Editing a nanobody against a YcgL domain-containing protein

Target, a YcgL domain-containing protein from Arenimonas: MPVFVYKSLRKPDTYLYVPARDAFGAVPEAVQAPLKPWQFVLEFELTTGRRLARVDAAVLARNLAERGFHLQFPPTVLDPLVAGGVGDG

Starting nanobody, numbered sequentially: QVQLVESGGGLVQAGGSLRLSCTASGYTLAGYYLAWYRQAPGKERELVAAIDPDGDASYADSVKGRFTISRDNTKNTVSLQMDSLKPEDTAVYYCNAVQLGRRSGRIKEFWGQGTQVTVSS

Predicted starting complex, target first:
């Protein structure tokens, strides 16, 4: 599965993954607007068992398949109370 | 569940001001992406203003310098101050809240029922 990676120029270390080049339409406007503009970073092939530096490959594949994007925020959480994924239902 | 209720709409003359407010019940809006959209008759709904969990705001070009979005997590509200109103601003305005799970990537999106703003010439 091809993956296209973009970096937010407005929020540090924030990355957007999409399954097609410039496919931003799946991102809710309320989420995307504060992160724009985007800068293209790289393209890669997501394969079974691929290890990624910033993101779990299974989570990435699921999010791309289910909603057409994945947002990766910086791993800046040093607060142990939020380390378990605050806001996940 | 997040339930969003808008208030502050109404009829105003061109050049006037209105302040829209949107209050959530049952849940805190802290951590949410918040926005105001509007839809005029016969037109597609459009983003007017957005504010992220850190308080960073973005605006449609048509409202920059006239509208200000703000959030108050203590009062659990998001507001839109609308100054120098024009007849072209006439629309139903909708409050929107998006919860994004940072690990799961889950999206939950909530909408208010809308409040009418009418700007007469």
């Amino acid at each position: 599965m091809p993956v296209f990676v973009y970096k937010s120029l407005r929020k540090p270390d924030t990355y957007l993954y999409v399954p097609a080049r410039d496919a931003f339409g799946a991102v809710p406007e309320a989420v995307q607007a504060p992160l724009k503009p985007w800068q293209f970073v790289l393209e890669f092939e997501l394969t079974t068992g691929r290890r990624l530096a910033r993101v779990d490959a299974a989570v990435l594949a699921r999010n791309l398949a289910e909603r057409g994007f994945h947002l990766q925020f910086p791993p800046t959480v040093l607060d142990p109370l939020v380390a378990g994924g605050v806001g996940d239902g | 569940q997040v339930q969003l209720v808008e208030s502050g709409g109404g009829l105003v003359q061109a050049g006037g001001s209105l302040r829209l407010s949107c209050t959530a019940s049952g849940y805190t809006l802290a951590g949410y992406y918040l926005a105001w959209y509007r839809q005029a008759p016969g037109k597609e709904r459009e983003l007017v203003a957005a504010i992220d969990p850190d308080g960073d705001a973005s605006y449609a070009d048509s409202v920059k310098g006239r509208f200000t979005i703000s959030r108050d997590n203590t009062k659990n509200t998001v507001s839109l101050q609308m100054d120098s109103l024009k007849p072209e601003d006439t629309a139903v305005y909708y409050c929107n809240a998006v919860q994004l799970g940072r690990r799961s990537g889950r999206i939950k999106e909530f909408w208010g029922q809308g409040t009418q703003v009418t700007v007469s010439s």

Every structure and effect described here comes from a computer prediction, not from a measurement.

1. What does R103H do in the binder's CDR3, where the arginine only grazes target V59, G85 and D88? Result: The edit is predicted to be neutral and is not kept. H103 merely brushes target R62, suggesting that this side chain contributes little.

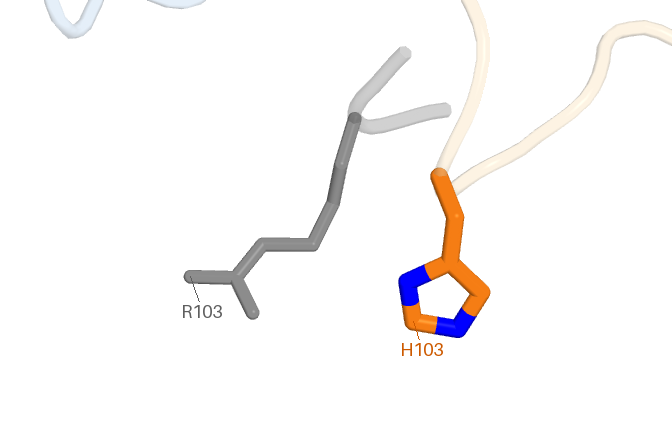
R103H, with the old side chain gray and the new one orange; target residues, blue in other close-ups, are too distant to be drawn. The close-ups each come from a single predicted structure, whose polar contacts are dashed; the text goes by what most predictions agree on, which may be fewer bonds.

2. Binder S58 in CDR2 hydrogen-bonds to target R10 and A33, while S104, beside the peripheral R103, bonds to target N63 and D88. How does S58L+R103P+S104A fare? Result: Predicted binding is about the same, so the starting design stays. L58, P103 and A104 rest against target A33, V59 and R62, respectively. New CDR3 backbone bonds to target N63 and R67 may offset the lost serine bonds.

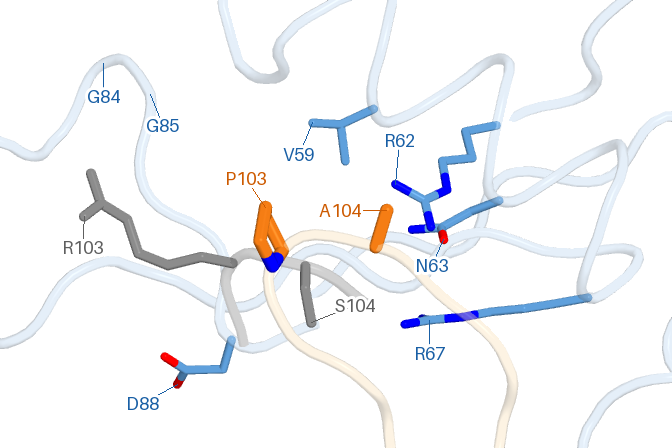
R103P+S104A near target V59, R62, N63 and D88.

3. What follows from Y33R+D54I, given that Y33 in CDR1 lies against target A30 and V31, and D54 in CDR2 forms a salt bridge with target K11? Result: Predicted binding is far weaker. No reliable pose emerges, but placing a charge against a nonpolar patch and removing a salt bridge could both be costly.

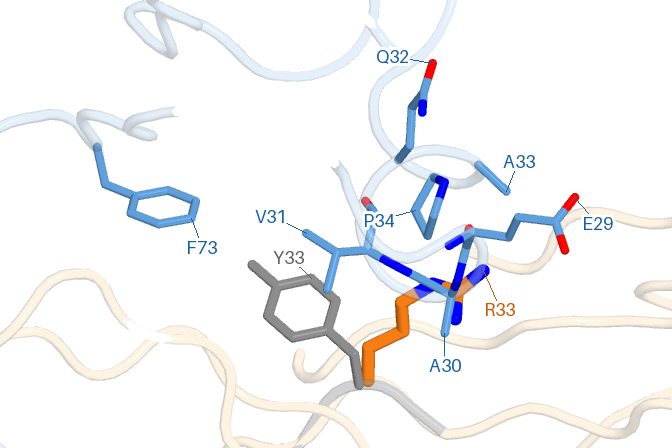
Y33R laid onto the earlier pose, near target A30, V31 and F73.

4. Binder D52 in CDR2 pairs with target K11 and touches P34; in CDR3, S104 bonds to target N63 and D88, and G105 to R67. What does D52G+S104G+G105K do? Result: The modelled interface deteriorates. The pose shifts, G52 has no stable partner, and the bonds to target D88 disappear. Binder L100 also leaves target L71 and F73 for V31 and F69, so the cause is hard to assign.

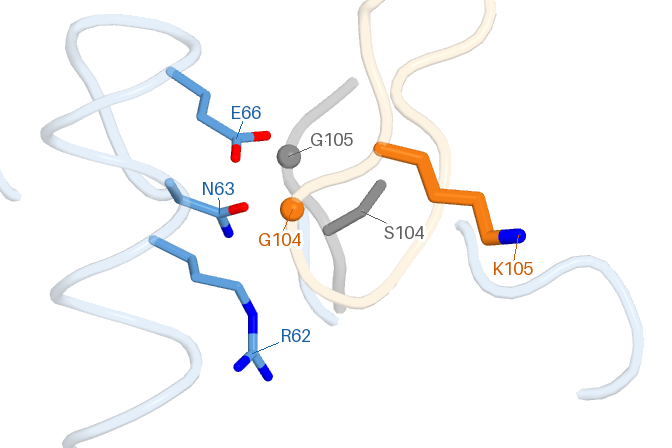
S104G+G105K near target R62, N63 and E66.

5. What about S58M+R106G, which replaces the serine bonded to target R10 and A33 and a CDR3 arginine that skims target R67 and D88? Result: This variant is predicted to bind more weakly. M58 lies against target R10, A33 and P34 in a shifted pose, but binder A57 loses its backbone bond to R10. The added contact may not repay the lost hydrogen bonds.

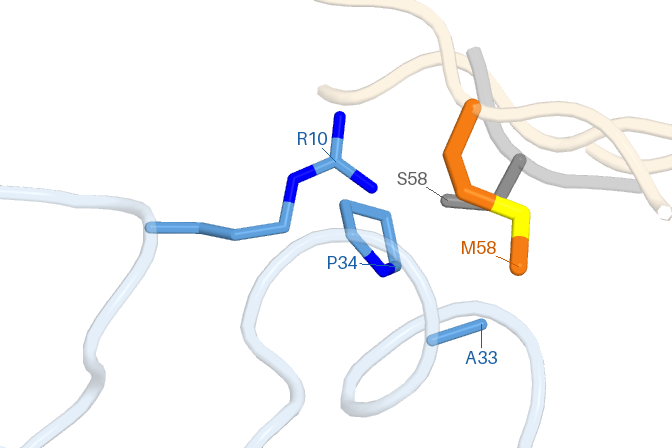
S58M with target R10, A33 and P34.

6. In CDR3, R103 hardly reaches the target, whereas I107 leans on target F69. How does R103N+I107D compare with the best design so far? Result: It is predicted to bind far worse, although D107 forms a salt bridge with target R67 as the pose moves. Since position 103 tolerates other edits, losing the hydrophobic contact with F69 is the likelier cause.

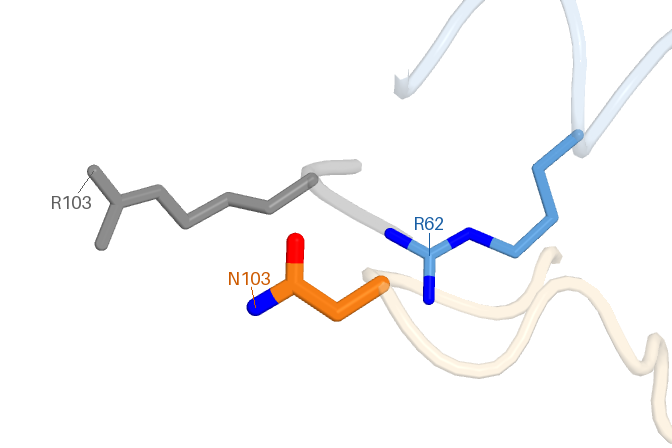
R103N beside target R62.

7. What happens with S58K+R106I+I107V, where S58 bonds to target R10 and A33, R106 is marginal and I107 meets target F69? Result: Predicted binding is weaker. V107 still reaches F69, but K58 brings a positive charge next to target R10, which loses its bond to binder A57. Repulsion is a plausible reason, though this round does not isolate it.

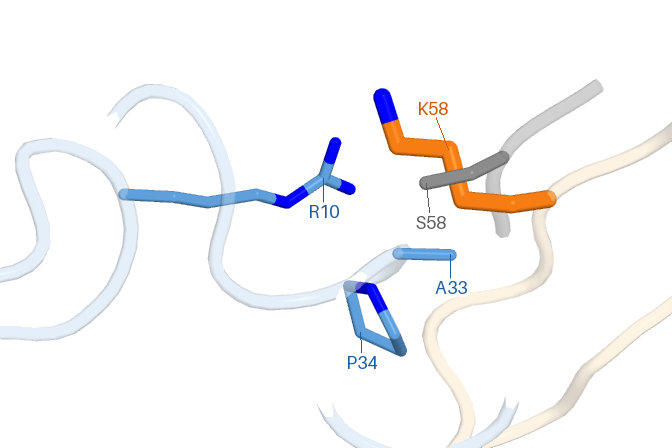
S58K with target R10, A33 and P34.

8. Binder A57 in CDR2 hydrogen-bonds through its backbone to target R10. What is the effect of A57K? Result: The modelled interface is about as good as before, and the edit is left out. K57 makes the same bond, as one might expect of a main-chain contact.

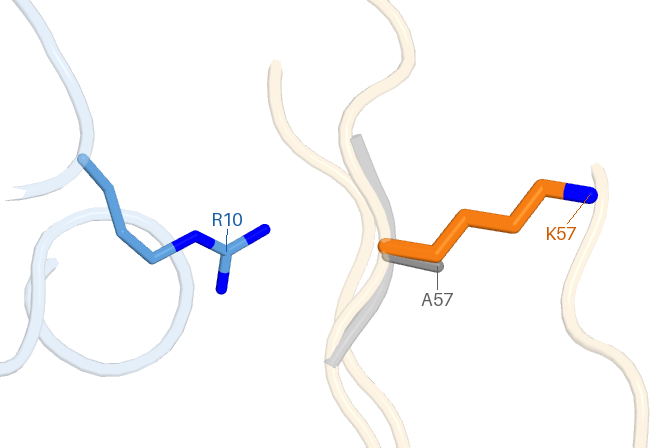
A57K beside target R10.

9. How does Y33L+D54K fare, replacing the ring against target A30 and V31 and the aspartate paired with target K11? Result: The pair is predicted to be strongly deleterious, with no trustworthy pose. K54 may repel target K11, and leucine may fill the ring's space poorly. As in round 3, the two effects cannot be separated.

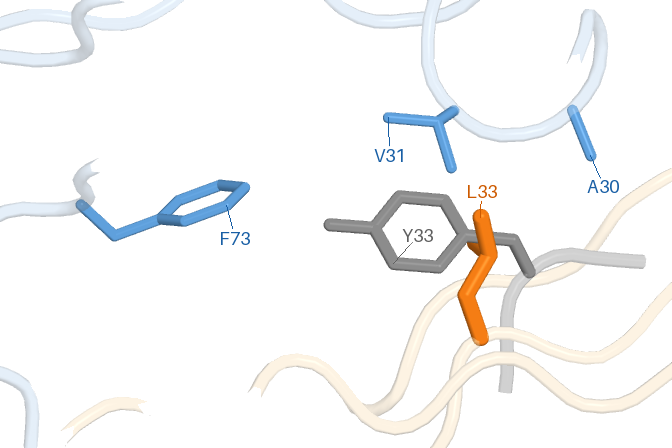
Y33L near target A30, V31 and F73.

10. What does A50W do in CDR2, where the small alanine touches target P34? Result: The nanobody is predicted to bind worse. W50 reaches target A33 and P34, but binder A35, A57 and S58 lose contacts with target A30, R10 and A33, respectively. The bulky ring probably displaces its neighbours.

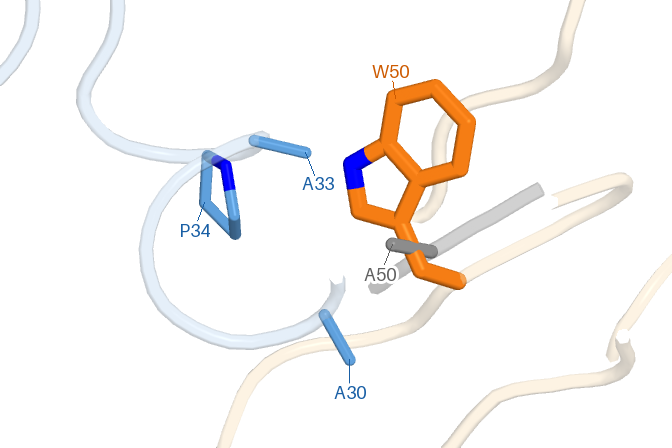
A50W with target A30, A33 and P34.

11. What comes of Y33F, which removes just the hydroxyl from the ring lying on target A30 and V31? Result: Predicted binding is stronger, and this replaces the start as the best design so far. F33 contacts target V31 and F73, while CDR3 gains backbone bonds to target R67. A wholly nonpolar ring seems to suit this hydrophobic patch.

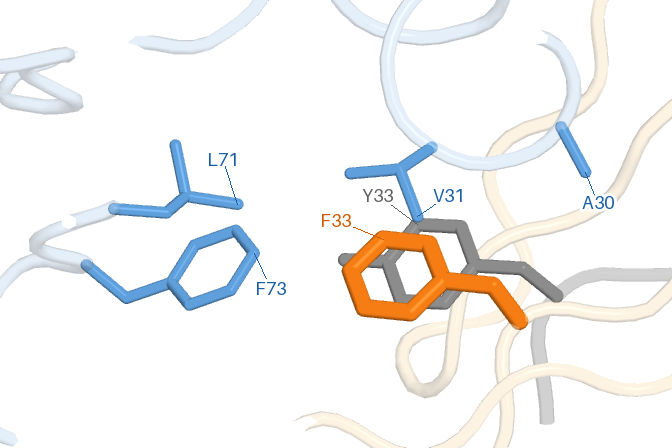
Y33F among target A30, V31, L71 and F73.

12. With F33 in place, binder A57 bonds to target R10, R103 grazes target R62, and the G105 backbone bonds to target E66 and R67. What does A57R+R103H+G105Y do? Result: The modelled interface deteriorates. Y105 lies against target R62 and N63 but lacks the E66 bond, and binder G101 loses its bond to R67. Earlier tolerance at 57 and 103 points tentatively to the tyrosine.

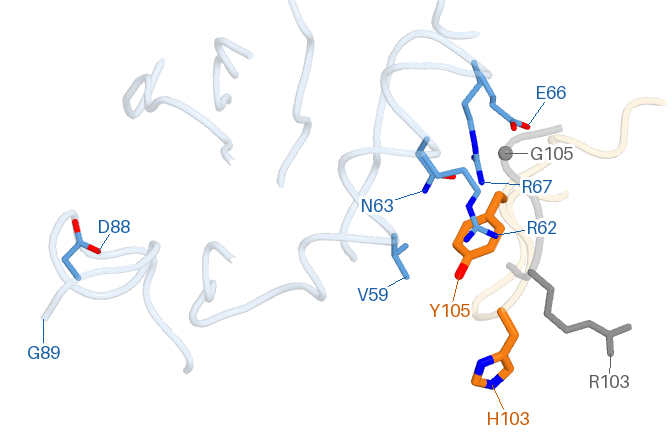
G105Y+R103H near target R62, N63, E66 and R67.

13. How does R102P affect CDR3, where the R102 backbone bonds to target R62? Result: The edit is predicted to be deleterious. P102 makes no lasting contact, and binder G105 loses its bond to target E66. Proline restricts the backbone and has no amide hydrogen, which may upset the loop.

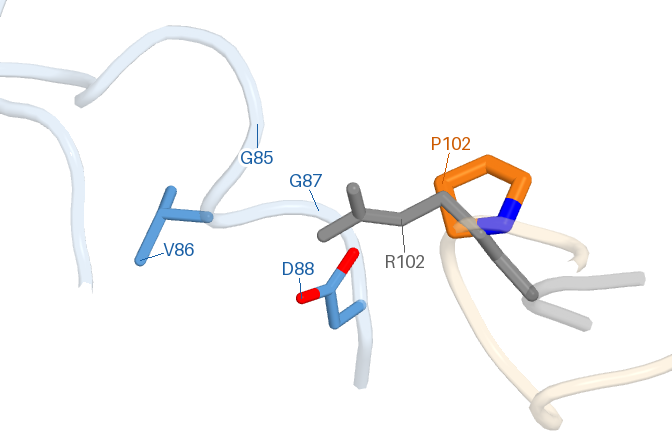
R102P near target G85, V86, G87 and D88.

14. Binder A35 in CDR1 touches target A30, D52 meets target K11 and P34, and G105 bonds to target E66 and R67. What about A35P+D52G+G105L? Result: Predicted binding is much weaker, and the pose is too uncertain to read. Proline may distort the strand around position 35, though the other edits could contribute.

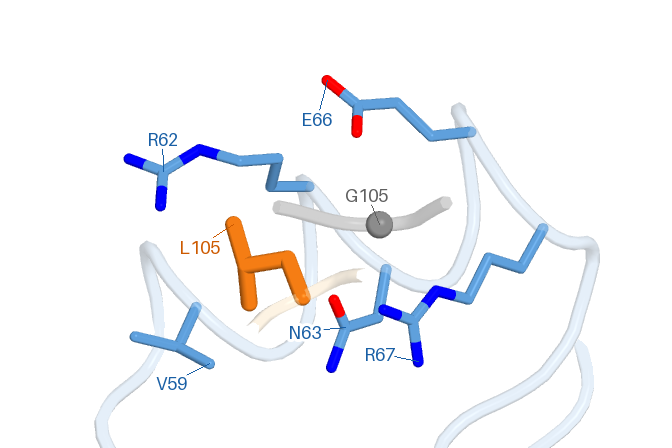
G105L near target R62, N63, E66 and R67.

15. What does R102P+I107V do, with R102 bonded to target R62 and I107 now nestled against target P28, R67 and F69? Result: The variant is predicted to bind more weakly. In a shifted pose, P102 is disengaged and V107 keeps R67 and F69 but not P28. Proline alone is unfavorable in round 13, so it could account for this loss.

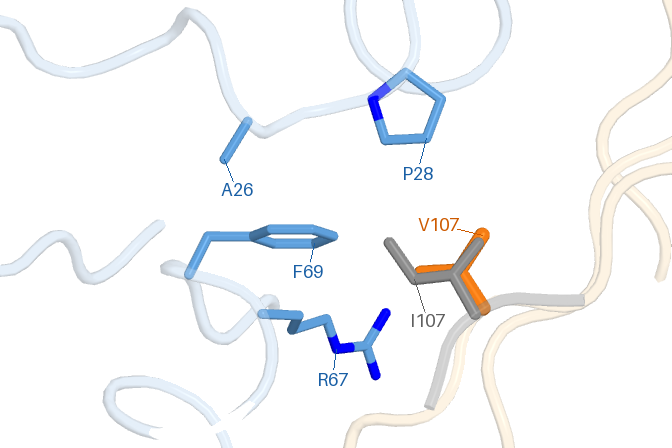
I107V with target P28, R67 and F69.

16. Binder D52 pairs with target K11 and touches P34, while L100 in CDR3 meets target V31, F69 and L71. How does D52A+L100I fare? Result: The modelled interface improves, and both edits are carried forward. A52 retains P34, and I100 contacts target V31, L71 and F73. As the pose shifts, binder F33 reaches P34 and binder D56 forms a salt bridge with target R10. A better nonpolar fit may be responsible, but neither edit can be credited alone.

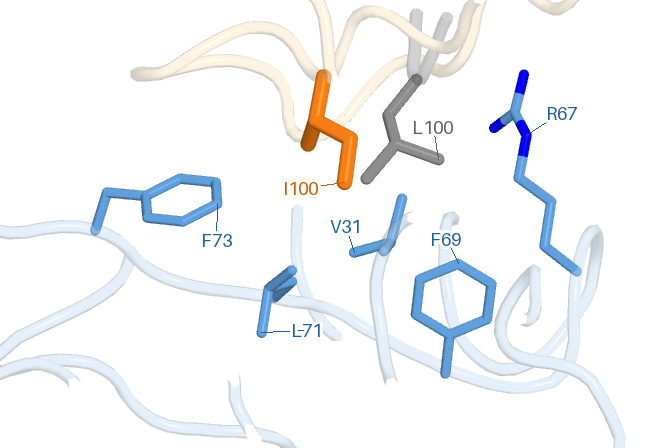
L100I among target V31, F69, L71 and F73.

17. What follows from A57S+S58A+I107V, when A57 bonds to target R10, S58 now only rests on target A33, and I107 meets target R67 and F69? Result: This design is predicted to bind more tightly and becomes the best design so far. All three positions keep their partners, and binder R102 gains a backbone bond to target Q72. Such similar contacts do not clearly explain the gain.

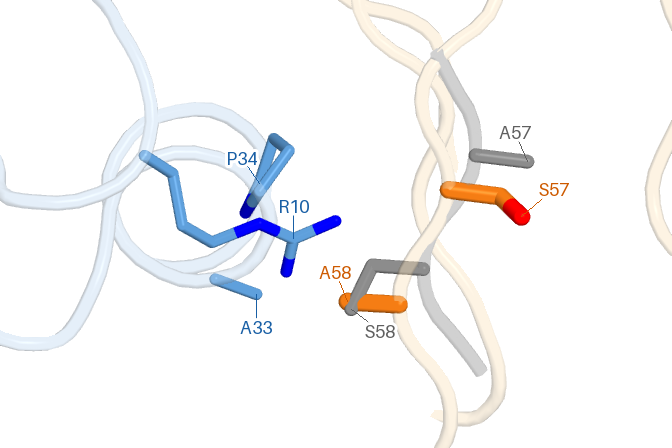
A57S+S58A with target R10, A33 and P34.

18. Binder S57 bonds to target R10, G105 now only brushes target N63 and H70, and V107 touches target R67 and F69. What does S57D+G105L+V107Y do? Result: Predicted binding is weaker, so the edits are dropped. L105 reaches target V59 and Y107 adds target P28, but binder D56 loses its salt bridge to R10 and R102 its bonds to target Q72 and P74. The extra bulk may pull CDR3 out of place.

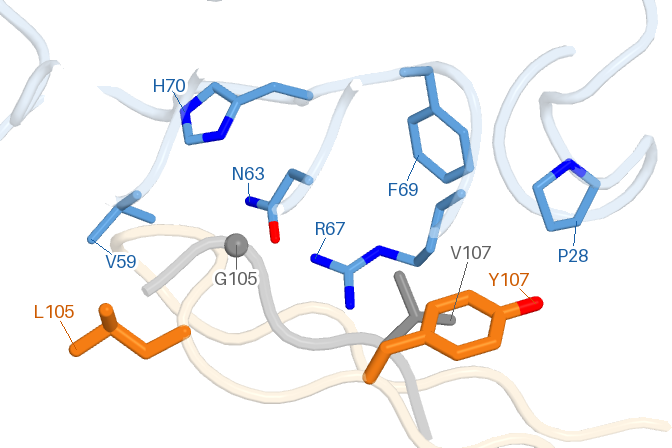
G105L+V107Y near target P28, V59, R67 and F69.

The best design overall comes from round 17, carries Y33F+D52A+A57S+S58A+L100I+I107V, and is predicted to bind far better than the start, with a confidently modelled interface.

Final sequence: QVQLVESGGGLVQAGGSLRLSCTASGYTLAGYFLAWYRQAPGKERELVAAIAPDGDSAYADSVKGRFTISRDNTKNTVSLQMDSLKPEDTAVYYCNAVQIGRRSGRVKEFWGQGTQVTVSS

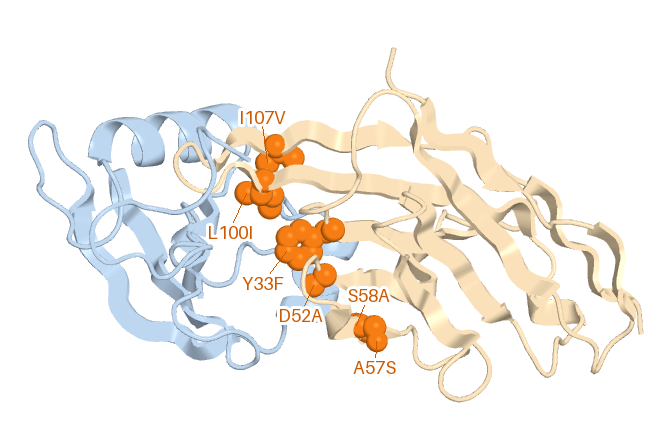
The final complex, with the target pale blue, the binder pale orange and the side chains that differ from the start as orange spheres.

What does this target want from a binder? The predictions favor a hydrophobic core: a nonpolar ring at binder position 33 against target A30, V31, P34, L35 and F73, and aliphatic side chains at 98, 100 and 107 covering target P28, V31, F69, L71 and F73. Small residues at binder 35, 50, 52 and 58 fit along the target helix bearing A30, A33 and P34, while the unedited framework residues Y37 and L47 meet target E29.

Around that core, the favored design pairs binder D54 and D56 with target K11 and R10, and bonds to R10 through the backbone at 57. In CDR3, R102 bonds to target Q72, P74 and T76, and S104 to target R62, N63 and D88.

The predictions disfavor tryptophan at binder 50 and proline at 102, each tested alone. From combined edits, and so less certainly, they also argue against losing the ring at 33 together with the acid at 54, lysine or methionine at 58, aspartate at 107, proline at 35, glycine at 52, and large side chains in place of G105.